# Designing a nanobody against a rhodanese domain-containing protein

The target is a rhodanese domain-containing protein from Silvanigrellales.

Target sequence: MKKSEITIDEFALLKERNAKILIVDVREEWEYEVAHLPQSFLLTEKNFEQTVANSKNVECVIVVCHHGLRSMNATLYLRENGVGNARSLKGGIDAYSAKLDNSVPRY

Starting nanobody, numbered sequentially along its chain: QLQLVESGGGLVQAGGSLRLSCTASGSADSMGWFRQGPGKEREFVAYINWNGTITYYADSVKGRFTISRDNAKNTLYLQMNSLKSEDTAVYYCAALNRRSIHSGVWGKGTRVTVSS

A model of the two together, with the target as the first chain:
Amino acid sequence: MKKSEITIDEFALLKERNAKILIVDVREEWEYEVAHLPQSFLLTEKNFEQTVANSKNVECVIVVCHHGLRSMNATLYLRENGVGNARSLKGGIDAYSAKLDNSVPRY
Amino acid sequence: QLQLVESGGGLVQAGGSLRLSCTASGSADSMGWFRQGPGKEREFVAYINWNGTITYYADSVKGRFTISRDNAKNTLYLQMNSLKSEDTAVYYCAALNRRSIHSGVWGKGTRVTVSS
Repeated sequence: MKKSEITIDEFALLKERNAKILIVDVREEWEYEVAHLPQSFLLTEKNFEQTVANSKNVECVIVVCHHGLRSMNATLYLRENGVGNARSLKGGIDAYSAKLDNSVPRY
Repeated sequence: QLQLVESGGGLVQAGGSLRLSCTASGSADSMGWFRQGPGKEREFVAYINWNGTITYYADSVKGRFTISRDNAKNTLYLQMNSLKSEDTAVYYCAALNRRSIHSGVWGKGTRVTVSS
């Protein structure tokens, strides 16, 4: 079984080498509007099937929430539904903001 | 909005067993248990899919904990055996489906204390 989590450091290495990835946000819409990772999109019922299809064309699907907890359940759900390359971002957007990109607001 | 209510927590001696329940106000595709010990961040415990055929466990609980569900009652269970002091935590139920995938629903938690 592929590892279900990815650390901030591992994520940074993917971005540095321009790996082909999807970044899906599993928070509420208002949270996404307040702050989100660059190039991420909110995962919804309407885009779920397209996300599954698109996942086959990328190295990894990074699943994010605020602190990395909600995204674990979502990651396992995505894997069950055909996204075998889903990994939960440990520490979520809060850790991303603190460690990689201070321009993303913390709340 | 889906609501979750945990129950079954309490005081138990090390080596003992306890069964937690979580009742949902409606159906969910997947459900899971999380926990937060004193002074620690909340951590994943276990996951179960909609019909119970796929489960996942944190390494720290494998072989000791069993997640299960009864969809007729919209209820999730966690059977905890061979309990250790490090299992002391507030246990939270979580639920997910496609309509709520981005809204994440948790209960208020139930406290488990494992005494030596």

All structures and outcomes here are computed, and none has been confirmed by experiment.

Candidate 1. The first replacements in the binder are R98->L/S103->N. R98 lies against target E45, F48 and Y77 and forms a salt bridge with E49, while binder S103 touches target E28. The pair probably impairs binding severely. No reliable pose emerges, so the lost salt bridge is only a possible cause. The starting nanobody remains the parent sequence.

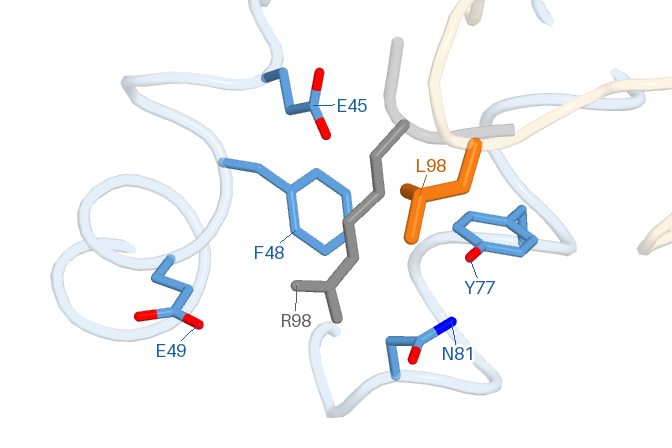
R98->L near target E45, F48, E49 and Y77, with the old side chain gray, the new one orange and target residues blue. Each close-up shows one of several predicted models, with close polar atoms joined by dashes; the discussion ignores those that don't recur across predictions.

Candidate 2. H102->G removes a side chain that rests on target V26 and T44, at a position that makes a backbone hydrogen bond with target E28. The variant shows essentially unchanged predicted binding and is set aside. Glycine only grazes the target, but binder I101 gains contact with target V26, which may compensate.

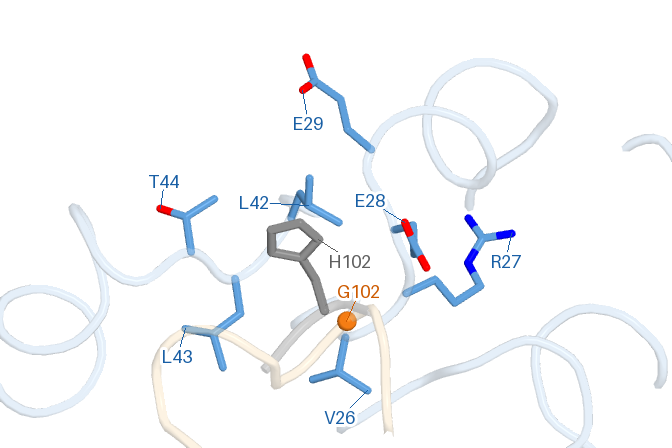
H102->G beside target V26, R27, E28 and T44.

Candidate 3. Y47->L/H102->M changes that histidine along with a tyrosine that touches target L76 and hydrogen-bonds to E80. This leaves the nanobody a much weaker predicted binder, and the parent sequence stands. Without a dependable pose, the loss cannot be traced to either replacement.

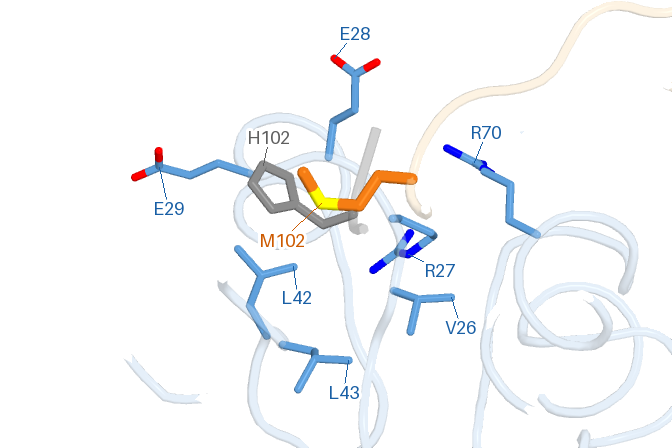
H102->M among target V26, R27, E28 and R70.

Candidate 4. In D29->W/Y56->M, the original aspartate touches and hydrogen-bonds to target Y77, and the tyrosine leans on target L76. Our calculations indicate that the pair strongly disfavors complex formation, so it is dropped. The binder cannot be placed with confidence. Tryptophan may be too bulky beside target Y77, but neither change is tested alone.

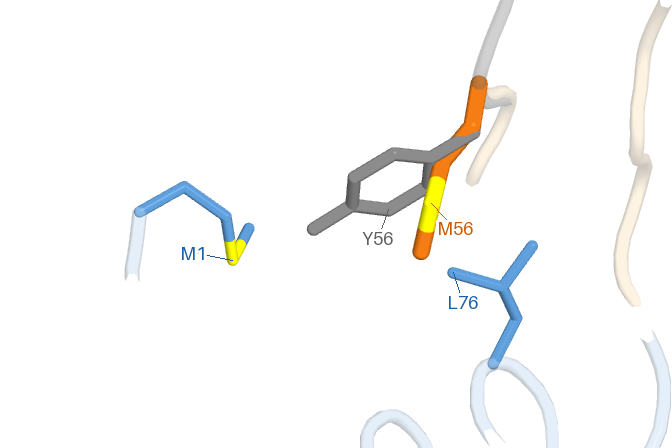
Y56->M near target M1 and L76, with the variant laid onto the earlier design's pose.

Candidate 5. S30->G/R98->Q replaces a serine that brushes target Y77 and the arginine paired with target E49. It probably impairs binding greatly and is not kept. Again no trustworthy pose appears. As in candidate 1, the positive charge at binder position 98 is gone, which hints that it matters, although both candidates carry a second change.

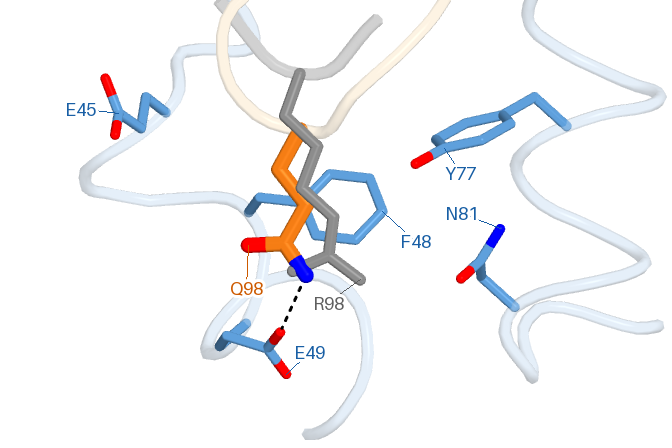
R98->Q near target E45, F48, E49 and Y77.

Candidate 6. Y47->W/A94->N alters the tyrosine at target L76 and E80 and an alanine that just reaches target N73. The variant shows improved predicted binding and becomes the parent sequence. Both new residues hydrogen-bond to target N73, as binder S30 now does, and W47 lies against target N73 and L76. This polar network plausibly outweighs the tyrosine's lost hydrogen bond, though the two replacements share the credit.

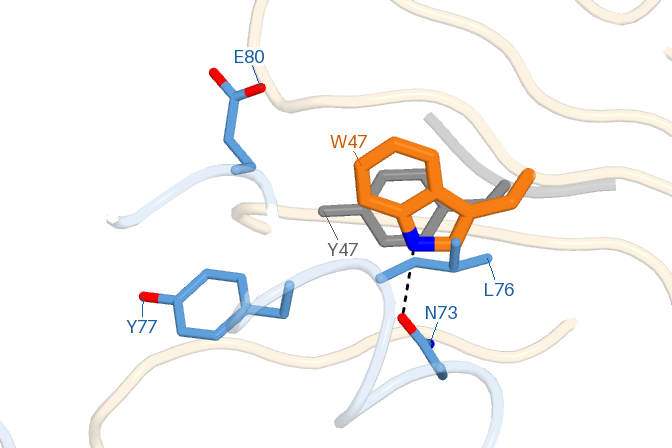
Y47->W against target N73, L76, Y77 and E80.

Candidate 7. G32->A/Y56->V changes a glycine with no steady target contact and the tyrosine resting on target L76. It leaves the nanobody a stronger predicted binder, and both replacements carry forward. A32 lightly touches target N73, while V56 meets target M1 as well as L76. A compact hydrophobic side chain may suit that nonpolar patch, but the alanine could contribute too.

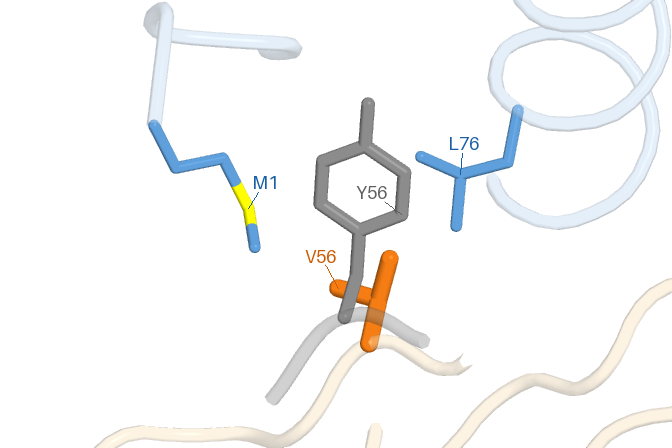
Y56->V beside target M1 and L76.

Candidate 8. W47->Y/V56->Y restores both starting tyrosines. In the parent sequence, W47 hydrogen-bonds to target N73 and covers N73, L76 and E80, while V56 contacts target M1 and L76. Our calculations indicate that the reversal disfavors complex formation, so it is discarded. Y56 keeps the same partners, but Y47 lacks the bond to target N73 and the E80 contact, a possible cause. Binder W106 also loses target L69.

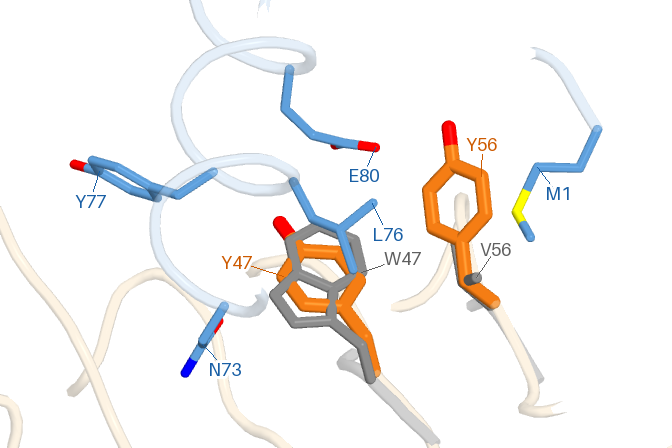
W47->Y/V56->Y with target M1, N73, L76 and E80.

Candidate 9. V56->L/A95->I enlarges the valine at target M1 and L76 and an alanine that skims target N73. The pair probably impairs binding, and the parent sequence stays. Both new residues keep their predecessors' partners, and binder S30 and N94 even gain interactions, so the contacts do not explain the result.

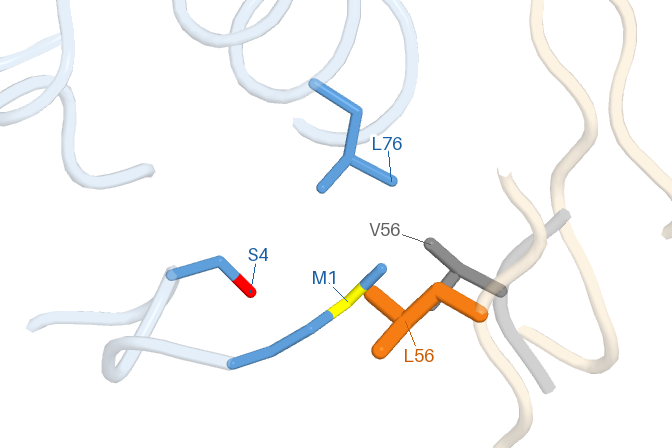
V56->L near target M1, S4 and L76.

Candidate 10. W47->Y/R98->T exchanges the tryptophan bonded to target N73 and the arginine that touches target E45 and F48 and pairs with E49. The variant shows sharply reduced predicted binding and is dropped. Y47 hydrogen-bonds to target E80 instead, T98 makes no lasting contact, and binder H102 loses its backbone bond to target E28. Threonine is presumably too short to reach arginine's partners.

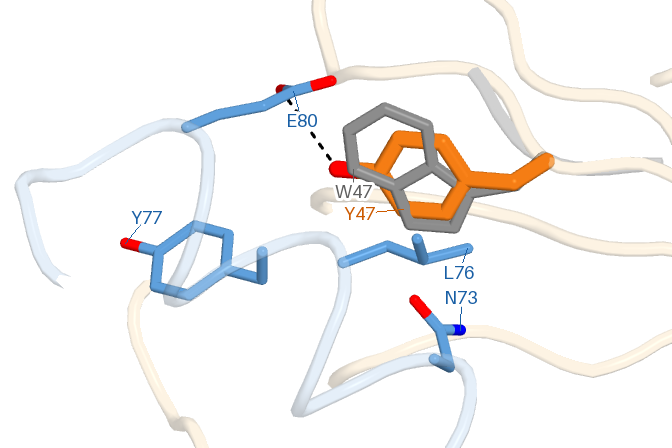
W47->Y beside target N73, L76, Y77 and E80.

Candidate 11. W47->M changes only the tryptophan spanning target N73, L76 and E80. It leaves the nanobody a far weaker predicted binder, so W47 stays. Methionine touches target M72 and L76 but makes no hydrogen bond to N73, and binder F44 and V56 both lose target L76. A flexible chain seems a poor substitute for the broad ring and its hydrogen-bond donor.

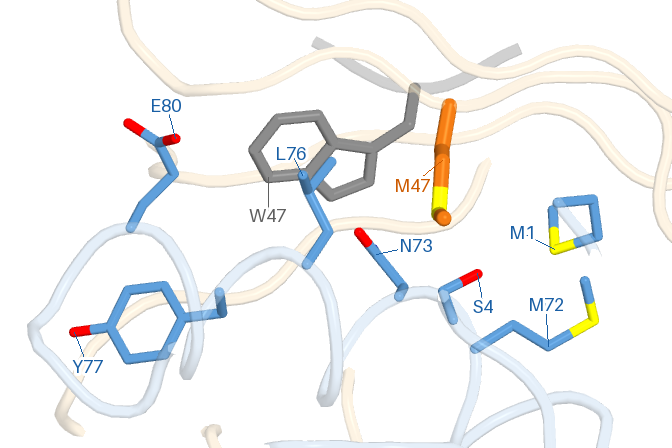
W47->M among target M72, N73, L76 and E80.

Candidate 12. W47->L puts a branched aliphatic side chain in place of the same ring at target N73, L76 and E80. Our calculations indicate that it strongly disfavors complex formation, and it is not kept. Leucine reaches only target L76. Together with the methionine result, this suggests that hydrophobic character alone is not enough here.

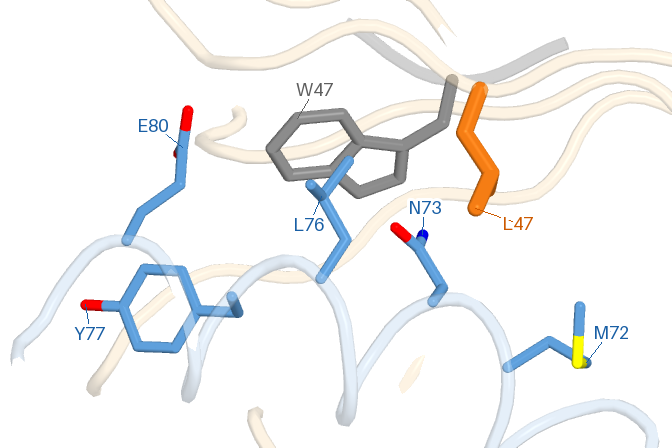
W47->L near target M72, N73, L76 and E80.

Candidate 13. W47->Y/R98->L again replaces the binder's partners for target N73 and E49. It probably impairs binding, and the parent sequence holds. Y47 touches target L76 and bonds to E80, while L98 only brushes target E45, F48 and Y77. The loss is smaller than in candidate 10, which differs only at position 98, perhaps because leucine preserves a little of arginine's nonpolar contact.

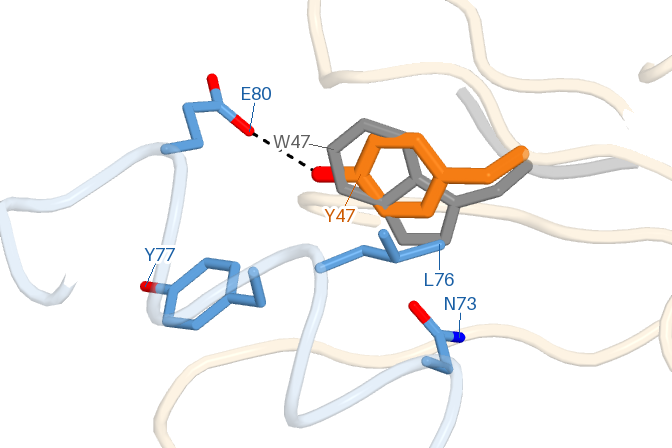
W47->Y with target N73, L76, Y77 and E80.

Candidate 14. H102->G returns in the current parent sequence, where the histidine contacts target V26, R27 and E28 and shares a backbone hydrogen bond with E28. The variant shows improved predicted binding and is adopted. Glycine hardly touches the target, but binder I101 gains target V26. Contacts at target Y77 also shift: binder S30 settles against it and R98 hydrogen-bonds to it, while D29 loses its bond and I101 its contact. Glycine may let the loop resettle, a benefit that apparently depends on the replacements adopted since candidate 2.

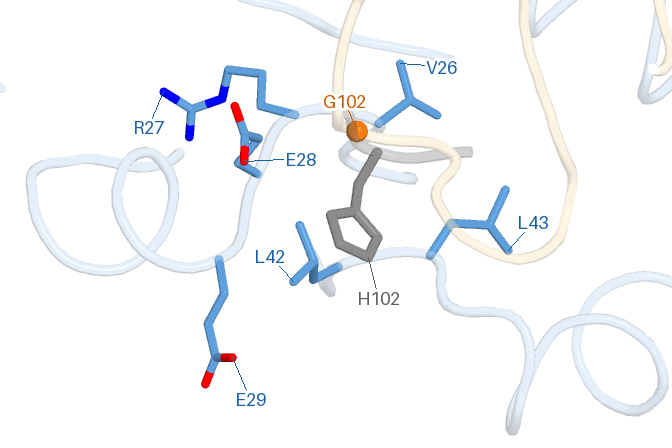
H102->G beside target V26, R27, E28 and L43.

Candidate 15. W47->Y/L96->A changes the tryptophan bonded to target N73 and a leucine seated against target N73, A74 and Y77. It leaves the nanobody a much weaker predicted binder and is discarded. Y47 touches target L76 and Y77 and bonds to E80, while A96 merely grazes target N73. Binder R98 also loses its hydrogen bonds to target Y77 and N81. Both replacements may loosen the hold on this helix.

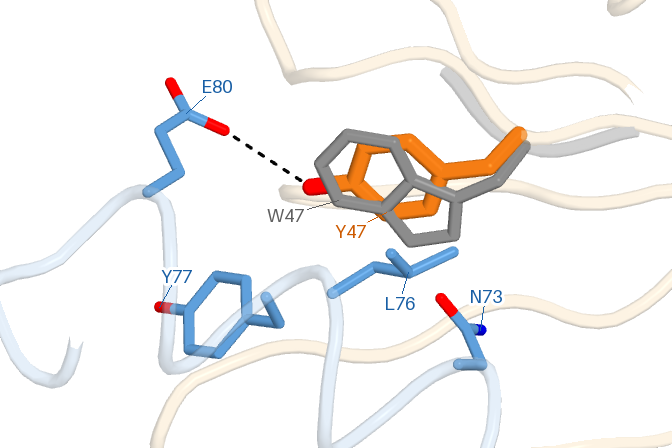
W47->Y near target N73, L76, Y77 and E80.

Candidate 16. L96->V shortens the leucine at target N73, A74 and Y77 by one carbon. Our calculations indicate that this strongly disfavors complex formation, so leucine stays. Valine keeps target N73 and Y77 but misses A74, and binder R98 again loses its bonds to target Y77 and N81. Leucine's reach may both fill this spot and help position the nearby arginine.

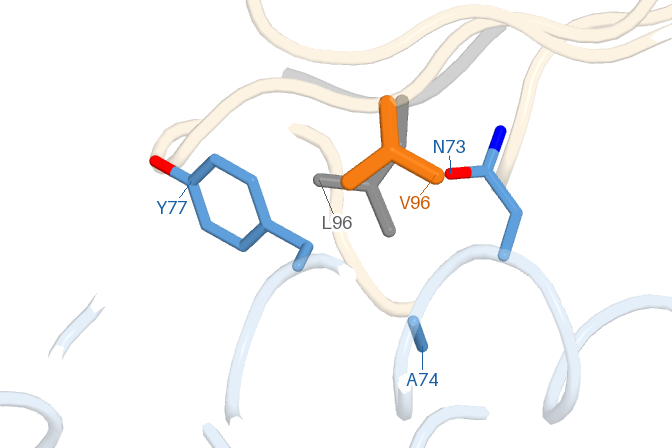
L96->V against target N73, A74 and Y77.

The best design overall is candidate 14, which carries G32->A/Y47->W/Y56->V/A94->N/H102->G. It is predicted to bind far better than the starting nanobody, and its interface is modelled with confidence.

Final sequence: QLQLVESGGGLVQAGGSLRLSCTASGSADSMAWFRQGPGKEREFVAWINWNGTITVYADSVKGRFTISRDNAKNTLYLQMNSLKSEDTAVYYCNALNRRSIGSGVWGKGTRVTVSS

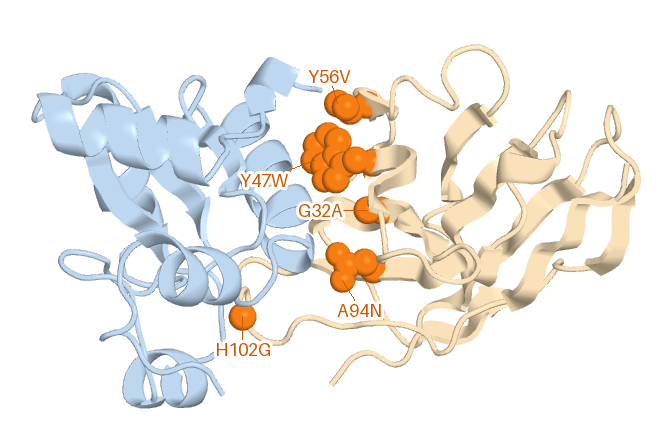
The whole final complex, with the target pale blue, the binder pale orange and side chains that differ from the start as orange spheres.

The predictions favor a binder that covers the target helix running from L69 to N81 with nonpolar contacts while offering hydrogen bonds to N73. The clearest preferences are tryptophan at binder position 47, which does both jobs, and leucine at 96, which reaches target A74. Binder S30 and N94 complete the network around target N73, while binder F34, R42, F44 and W106 cover the area around target L69 and M72.

The predictions also favor arginine at binder position 98, long enough to lie along target E45 and F48 and bond to Y77 and N81, and a compact valine at 56 against target M1 and L76. Those preferences, like A32 and N94, rest on paired replacements and are less certain. Glycine at 102 helps once the other replacements are present, with binder I101 resting on target V26, L43 and F48. The changes to avoid are methionine or leucine at 47 and a shorter side chain at 96, and probably also a return to tyrosine at 47 or the loss of arginine at 98.